Biochemist: A phenylalanine juts from a helix of this target, a putative pterin-4-alpha-carbinolamine dehydratase from Pseudomonadota, and an 83-residue minibinder gathers around it.

The target sequence is: MISKLTASERQAALAALPLWAEIPDRDAIHRSLRFKDFNAAFAFMTRVALMAEKMDHHPEWSNVYNRVDITLSTHDAGGLSERDLALAQFIDAAAPE

The starting binder is: EANIISIEVEKDEDSFTLRIKFEGDDEHKLSKENLESIVSTAKKFASIAGKPAKATATIQKNGDGKDYELTITFSAVPKKKKQ

Predicted complex (target, then binder):
């Protein structure tokens, strides 16, 4: 069973994830990433997909050439959960500087 | 432009199967060499999600010649091996 973050947990999580932005009117966070080419974006998304499967938690995302747009939320929790935080941290570590 | 349409992952007890559908375009023609590079990159990152030691991969062209499907199955290498 996965539960939505409390208000204080949410505030602390967002402060720790400065590269992610809140989405208006939705309890979700978003990050847009740009890579040098399609191959780099492809490799990144493949790496994230494997971790997402290991966690049993998957992002809402899309790719156009070197751009990847990622939205995280937990449907079963009705908003952000600890799974979103963990995946966001993995994404930040996997993304190029 | 080339873009990823979907990524699906199926895991079993000792293997993962990654299915990636993507679209190429005329400006970024997906040559055999480019497709092999994509497969090689995916295999490199398998160790990050677990301990796969070998991978098998196939790529198929679907539709009007711009749609491709890459299927990669990662299998764990047994700890015990014959001498």
């Amino acid at each position: 069973m996965i539960s939505k973050l409390t208000a204080s947990e949410r505030q602390a999580a967002l402060a720790a994830l400065p590269l992610w932005a809140e989405i208006p009117d939705r309890d979700a966070i978003h990050r847009s990433l740009r890579f040098k080419d399609f191959n780099a974006a492809f490799a990144f998304m493949t790496r994230v997909a494997l971790m997402a499967e290991k966690m049993d938690h998957h992002p809402e995302w899309s790719n156009v050439y070197n751009r990847v747009d990622i939205t995280l939320s937990t449907h079963d929790a009705g908003g952000l959960s600890e799974r979103d935080l963990a995946l966001a941290q993995f994404i930040d570590a996997a993304a190029p500087e | 432009e080339a873009n990823i349409i979907s990524i699906e992952v199926e895991k079993d007890e000792d293997s993962f199967t990654l299915r990636i559908k993507f679209e190429g375009d005329d400006e970024h023609k997906l040559s055999k060499e480019n497709l092999e590079s994509i497969v090689s990159t995916a295999k490199k990152f398998a160790s990050i999600a677990g301990k796969p030691a070998k991978a098998t991969a196939t790529i198929q062209k679907n539709g009007d010649g711009k749609d491709y499907e890459l299927t990669i199955t990662f299998s764990a290498v047994p700890k015990k091996k014959k001498q």

Structural biologist: That is the target's F42, contacted by binder I4, I20, F22, I38 and L70. Nearby, the binder's backbone hydrogen-bonds to target N63 and Y65. Every structure and outcome here is a computed prediction, untested by experiment.

Biochemist: Binder K11 touches target E53 and hydrogen-bonds to its backbone, F45 grazes target L50, and I48 has no steady partner. How does K11Q+F45L+I48K affect recognition?

Structural biologist: Predicted recognition suffers, and the mutant has no reliable pose. Removing the lysine beside acidic E53 may contribute, but the three edits cannot be separated.

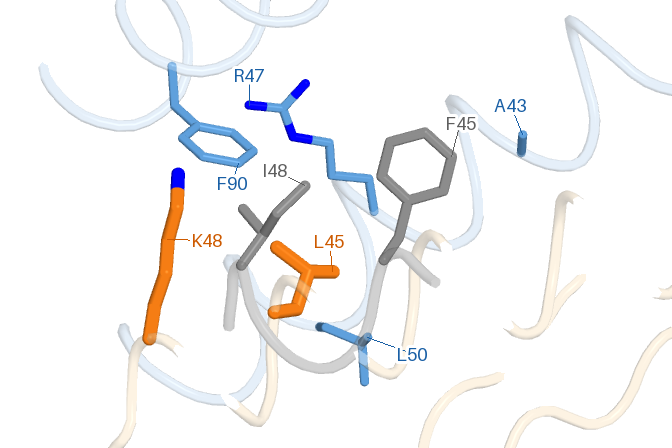
F45L and I48K (old side chains gray, new orange) are overlaid on the earlier pose near target R47 and L50 (blue). Dashes in these pictures mark polar contacts in a single prediction; the text follows the consensus of the predictions, so the two can differ.

Biochemist: From the same start, where binder A49 just brushes target K54, is K11R+F45E+A49V worse at binding?

Structural biologist: No, it is predicted to be better and becomes the working design. R11 still touches target E53, V49 meets target L50, and E45 lies against L50 while forming a salt bridge with target R47. Charge pairing and added hydrophobic contact plausibly outweigh binder L18 slipping off target T46.

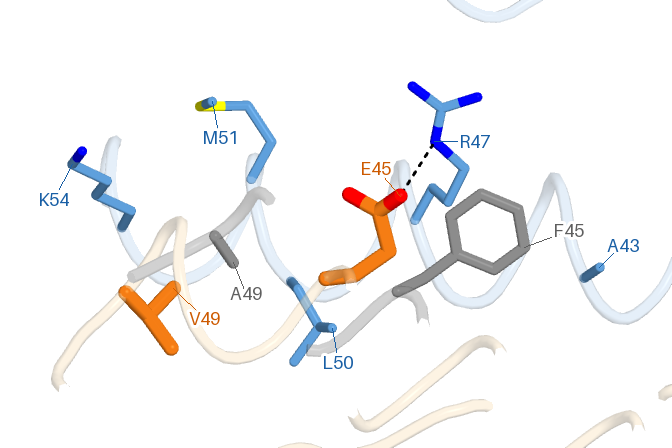
F45E and A49V are shown with target R47, L50 and K54.

Biochemist: Binder I4 nestles among target F38, F42, M45 and N63, with a backbone hydrogen bond to N63. Does I4T bind more tightly or more loosely?

Structural biologist: Far more loosely, by prediction, with no dependable placement. Threonine keeps the branched shape but is smaller and polar, probably a poor filling for this greasy hollow.

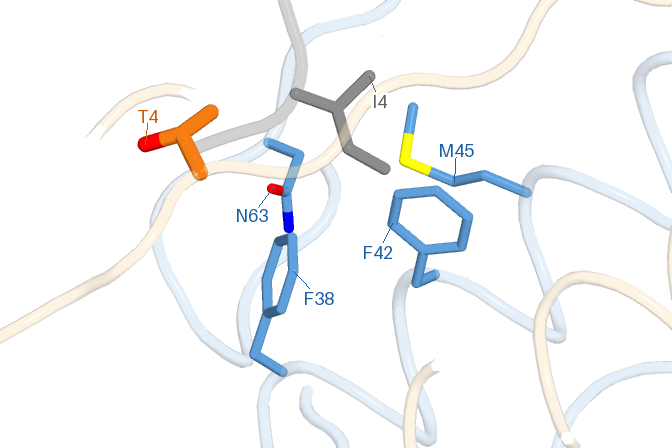
I4T is overlaid on the earlier pose among target F38, F42, M45 and N63.

Biochemist: Binder V9 and R11 touch target E53, and I38 touches target F42. Does V9Y+R11N+I38F undermine the working design?

Structural biologist: Yes, predicted binding falls sharply and the pose becomes uncertain. Two new rings might crowd the interface, and a favorable charge is gone, though no single edit can be blamed.

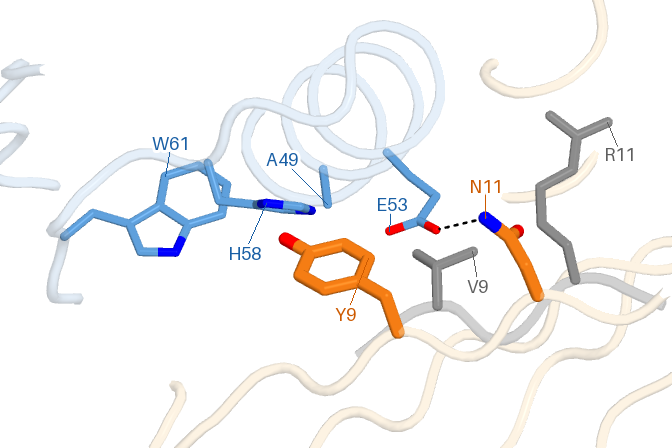
V9Y and R11N appear near target A49, E53 and W61.

Biochemist: Binder N3 skims target F38, N63, V64 and Y65, I4 fills its hollow, and E45 pairs with target R47. What does N3T+I4Q+E45D do to recognition?

Structural biologist: Modelled recognition suffers badly, leaving no trustworthy pose. I suspect the glutamine, which again puts a polar group among hydrophobic residues, but it does not come alone.

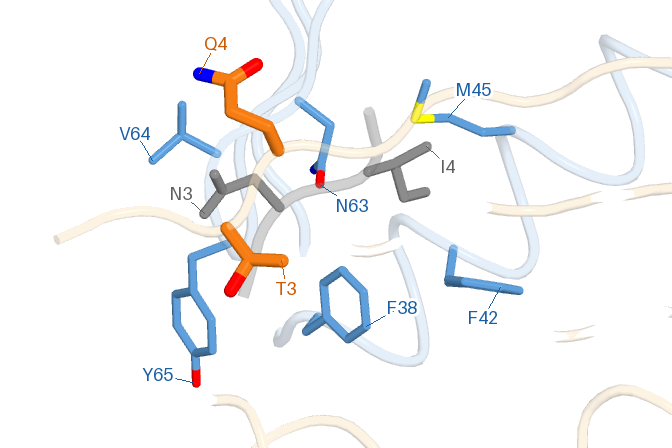
I4Q and N3T are overlaid on the earlier pose near target F38, F42 and N63.

Biochemist: Binder E1 rests on target Y65, and L18 hardly reaches target T46. Is E1Q+L18F worse than the working design?

Structural biologist: Yes, it is predicted to be worse, and its placement is unclear. A rigid ring at 18 may fit poorly against the target helix, although the lost charge at 1 could also matter.

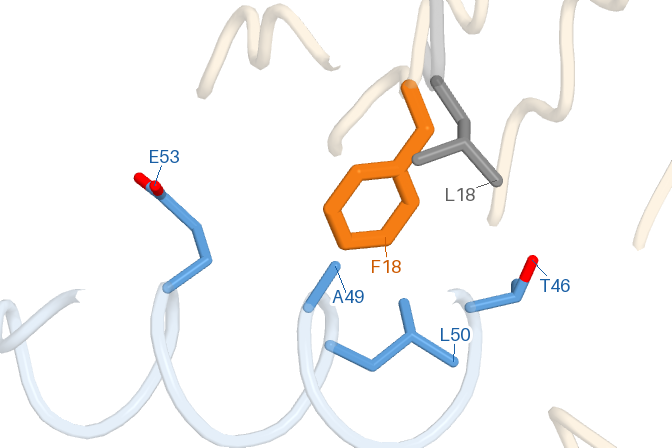
L18F is shown beside target T46, A49 and L50.

Biochemist: Binder E45 touches target R47 and L50, while I48 grazes target M51 and K54. Is E45D+I48R tighter or looser?

Structural biologist: Neither; it is expected to bind about as well, so the working design stays. The shorter D45 touches R47 without the salt bridge, and R48 brings a like charge close to R47. Both look unfavorable, so the contacts do not explain the tie.

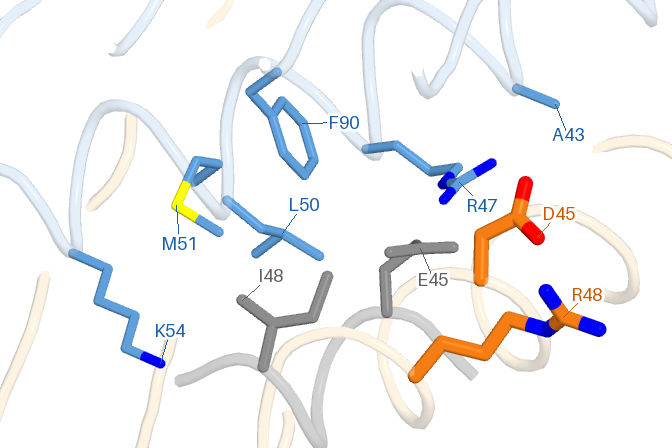
E45D and I48R are shown near target R47, L50, M51 and K54.

Biochemist: Binder L70 sits against target F42, and E45 still pairs with target R47. Does E45L+L70I undermine that arrangement?

Structural biologist: Yes, severely in the prediction, and no convincing pose remains. Since the last mutant coped without the salt bridge, its loss seems an incomplete explanation. Isoleucine's different branching may disturb the packing around F42.

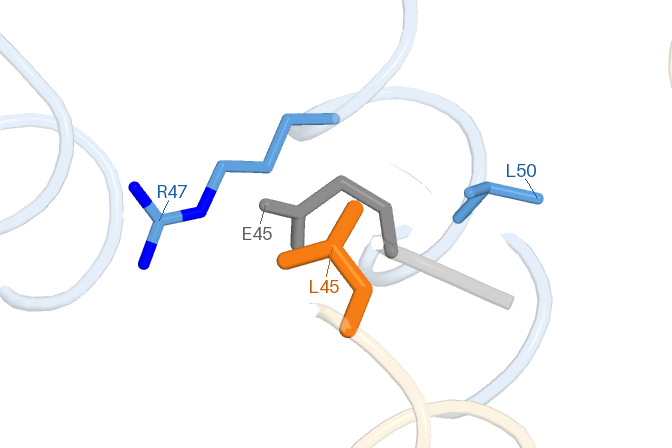
E45L appears with target R47 and L50.

Biochemist: Binder N3 has only glancing contacts, E45 meets target R47 and L50, and V49 touches that same leucine. How does N3K+E45Y+V49W affect recognition?

Structural biologist: Predicted recognition is essentially unchanged, and the edits are not kept. K3 stays peripheral, Y45 lies against R47 and L50, and W49 shifts to target E53 and K54. Broad aromatic contact may compensate for the missing charge pair.

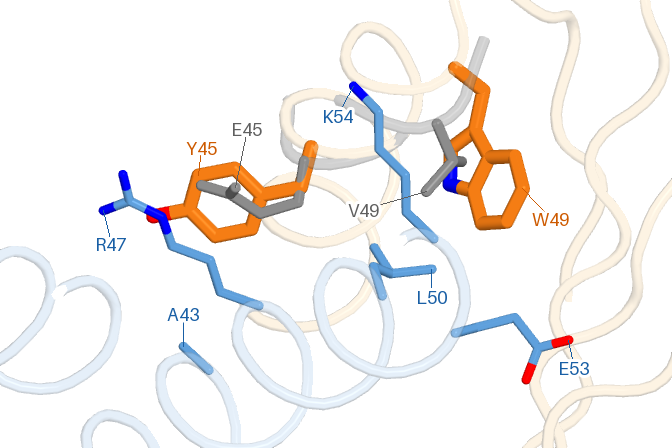
E45Y and V49W are shown with target R47, L50, E53 and K54.

Biochemist: Binder T41 leans on target A43. Is T41N worse at binding?

Structural biologist: No, it is computed to be better and becomes the working design. N41 merely brushes target R47, so its contacts offer no clear reason.

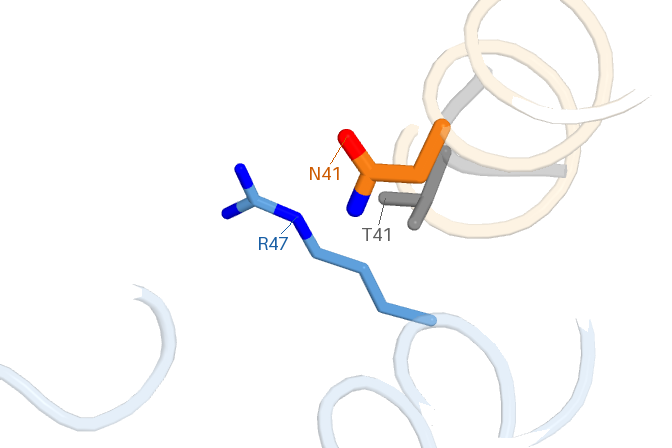
T41N is shown near target R47, with the old binder overlaid on the new pose.

Biochemist: Binder A2 touches target F38 and shares a backbone hydrogen bond with target Y65. Does A2V bind more tightly or more loosely?

Structural biologist: More loosely, according to the prediction. Valine keeps both interactions, which leaves the drop unexplained, though a branched side chain may sit less comfortably here.

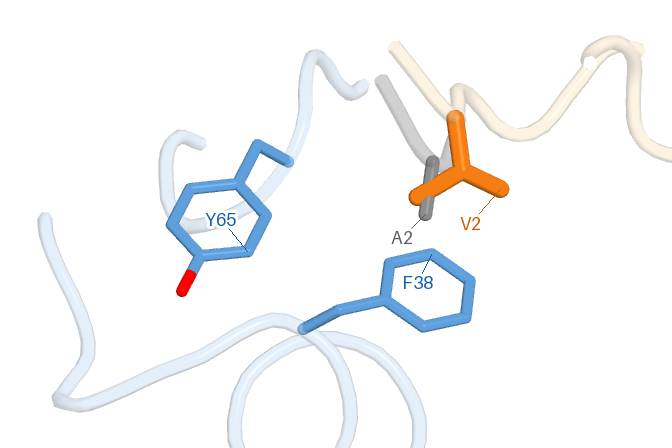
A2V appears between target F38 and Y65.

Biochemist: Binder N3 still skims the surface, F16 hardly touches target E53, and F74 has no steady partner. Does N3A+F16Y+F74W undermine the working design?

Structural biologist: No, it is predicted to build on it, and all three edits carry forward. A3 remains peripheral, Y16 settles against E53, and W74 reaches target L50. The enlarged aromatics probably cover more of the target helix, though neither is assessed alone.

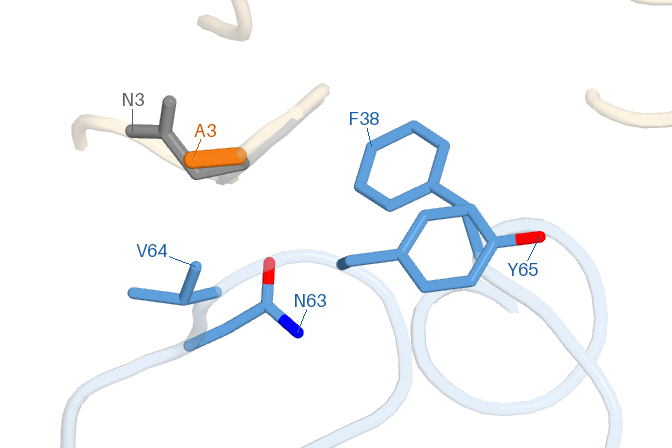
N3A is shown near target F38, N63, V64 and Y65.

Biochemist: Binder E1 now touches target V64, I4 occupies its hollow, and K80 makes no lasting contact. What does E1G+I4T+K80L do to recognition?

Structural biologist: Predicted recognition suffers greatly, without a credible pose. I4T caused a large drop by itself, so it probably accounts for this one too.

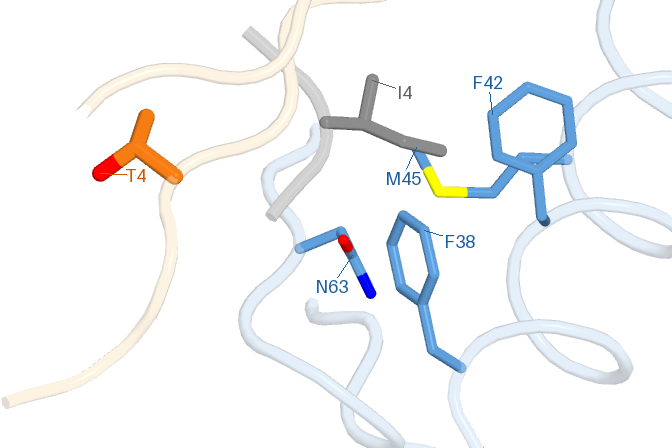
I4T is overlaid on the earlier pose beside target F38, F42, M45 and N63.

Biochemist: Neither binder H28 nor G50 steadily touches the target at this point. Is H28E+G50L worse?

Structural biologist: No, it is modelled as better and becomes the working design. E28 has no steady partner, but the new binder L50 meets the target's own L50, a plausible hydrophobic gain. Elsewhere, binder L30 reaches target F38, I7 leaves target M45, and a backbone hydrogen bond from binder N34 to target N39 replaces bonds from S37 and N41. The benefit may therefore be distributed.

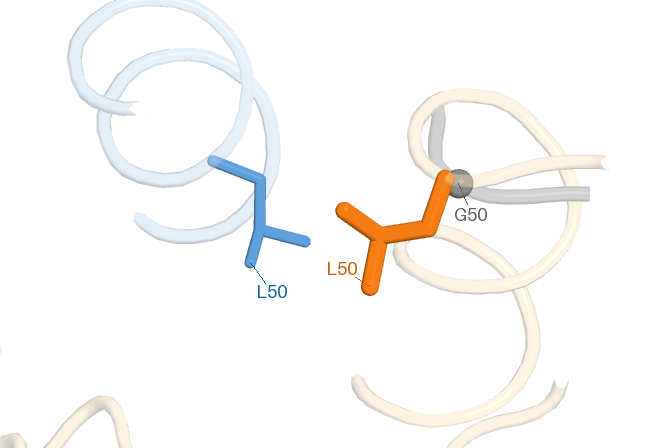
G50L is shown facing target L50.

Biochemist: Binder I20 spans target F42 and T46. Is I20A tighter or looser?

Structural biologist: Much looser, the prediction says. Alanine keeps F42 but loses T46, and the neighbors rearrange: binder I7 trades target W61 for M45, V9 gains target A49 and L50, L18 loses target A49, and L30 loses target F38. Removing bulk probably leaves a gap that this shuffling cannot repair.

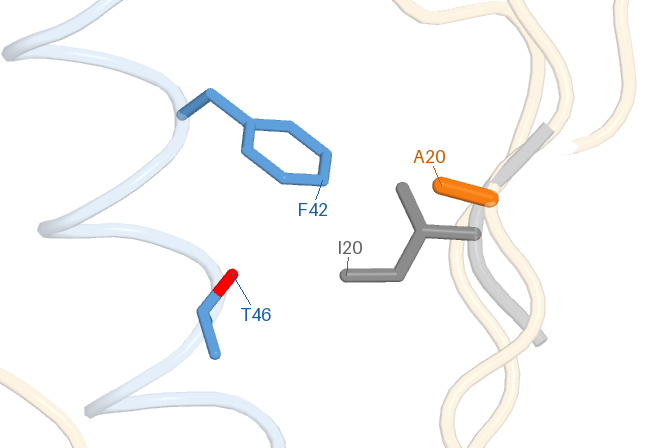
I20A appears with target F42 and T46.

Biochemist: Binder Y68 makes no steady target contact. Does Y68A undermine the working design?

Structural biologist: No, it keeps pace in the prediction, but is not adopted. A68 is likewise out of contact. Binder E1 gains target Y65, L30 loses target F38, and N34 changes how it bonds to target N39, apparently with little net effect.

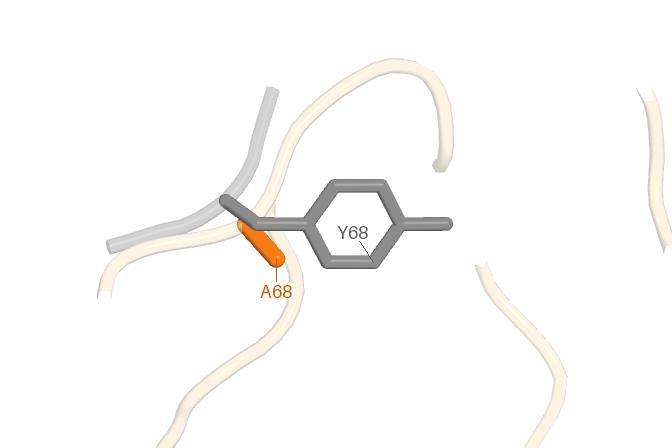
Y68A is shown with no target residue close enough to draw.

Biochemist: Binder A3 only grazes target F38, N63, V64 and Y65. How does A3Y affect recognition?

Structural biologist: Computed recognition suffers heavily. Tyrosine grazes the same residues, but binder L18 slides from target A49 and L50 to T46, which I20 loses, while I7 gains target M45 and V9 gains target A49. A bulky ring here may shift the binder's seating, which flexible lysine could have avoided.

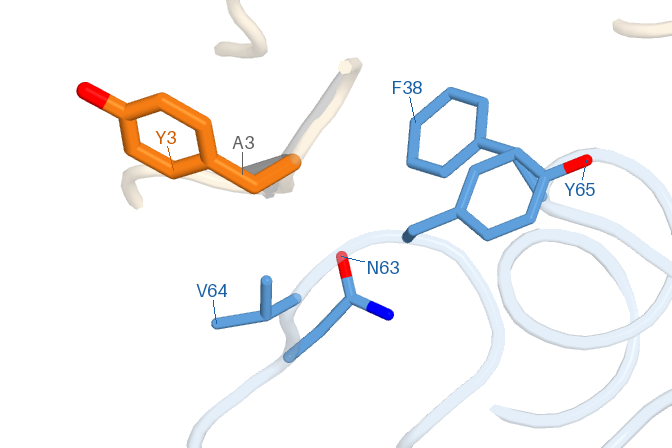
A3Y appears near target F38, N63, V64 and Y65.

Biochemist: Which design comes out best overall?

Structural biologist: The one carrying N3A+K11R+F16Y+H28E+T41N+F45E+A49V+G50L+F74W. It has a confidently modelled interface and is predicted to bind far better than the start.

Its sequence is: EAAIISIEVERDEDSYTLRIKFEGDDEEKLSKENLESIVSNAKKEASIVLKPAKATATIQKNGDGKDYELTITWSAVPKKKKQ

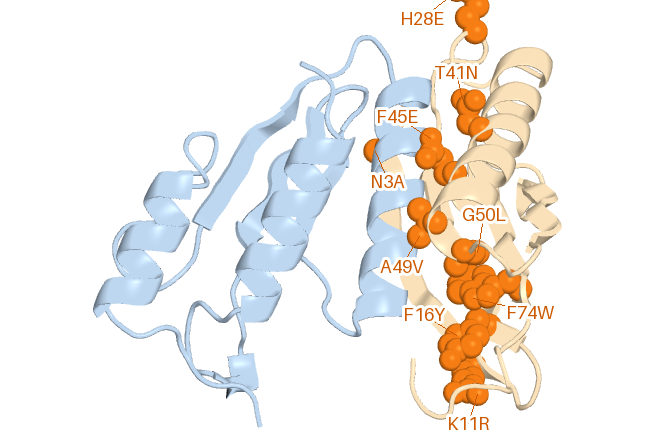
The final complex shows the target in pale blue, the binder in pale orange and the changed side chains as orange spheres.

Biochemist: So what does this target want from a binder?

Structural biologist: The predictions favor a snug hydrophobic cluster around target F38 and F42, built from binder I4, I20, F22, I38 and L70. The evidence is clearest for isoleucine at 4 and 20. Beside it, they favor alanines at binder 2 and 3, with backbone hydrogen bonds from positions 2 and 4 to target Y65 and N63.

Further along, they favor covering target L50 with binder L18, V49, L50 and W74, and laying Y16 against target E53, although those gains come in combinations. Binder E45 suits target R47, but its salt bridge appears dispensable, and asparagine at 41 is preferred for unclear reasons.

They argue against a polar residue at binder 4, shrinking 20, valine at 2 and a large ring at 3. More tentatively, they discourage rings at 9, 18 and 38 and leucine at 45, each seen only alongside other edits.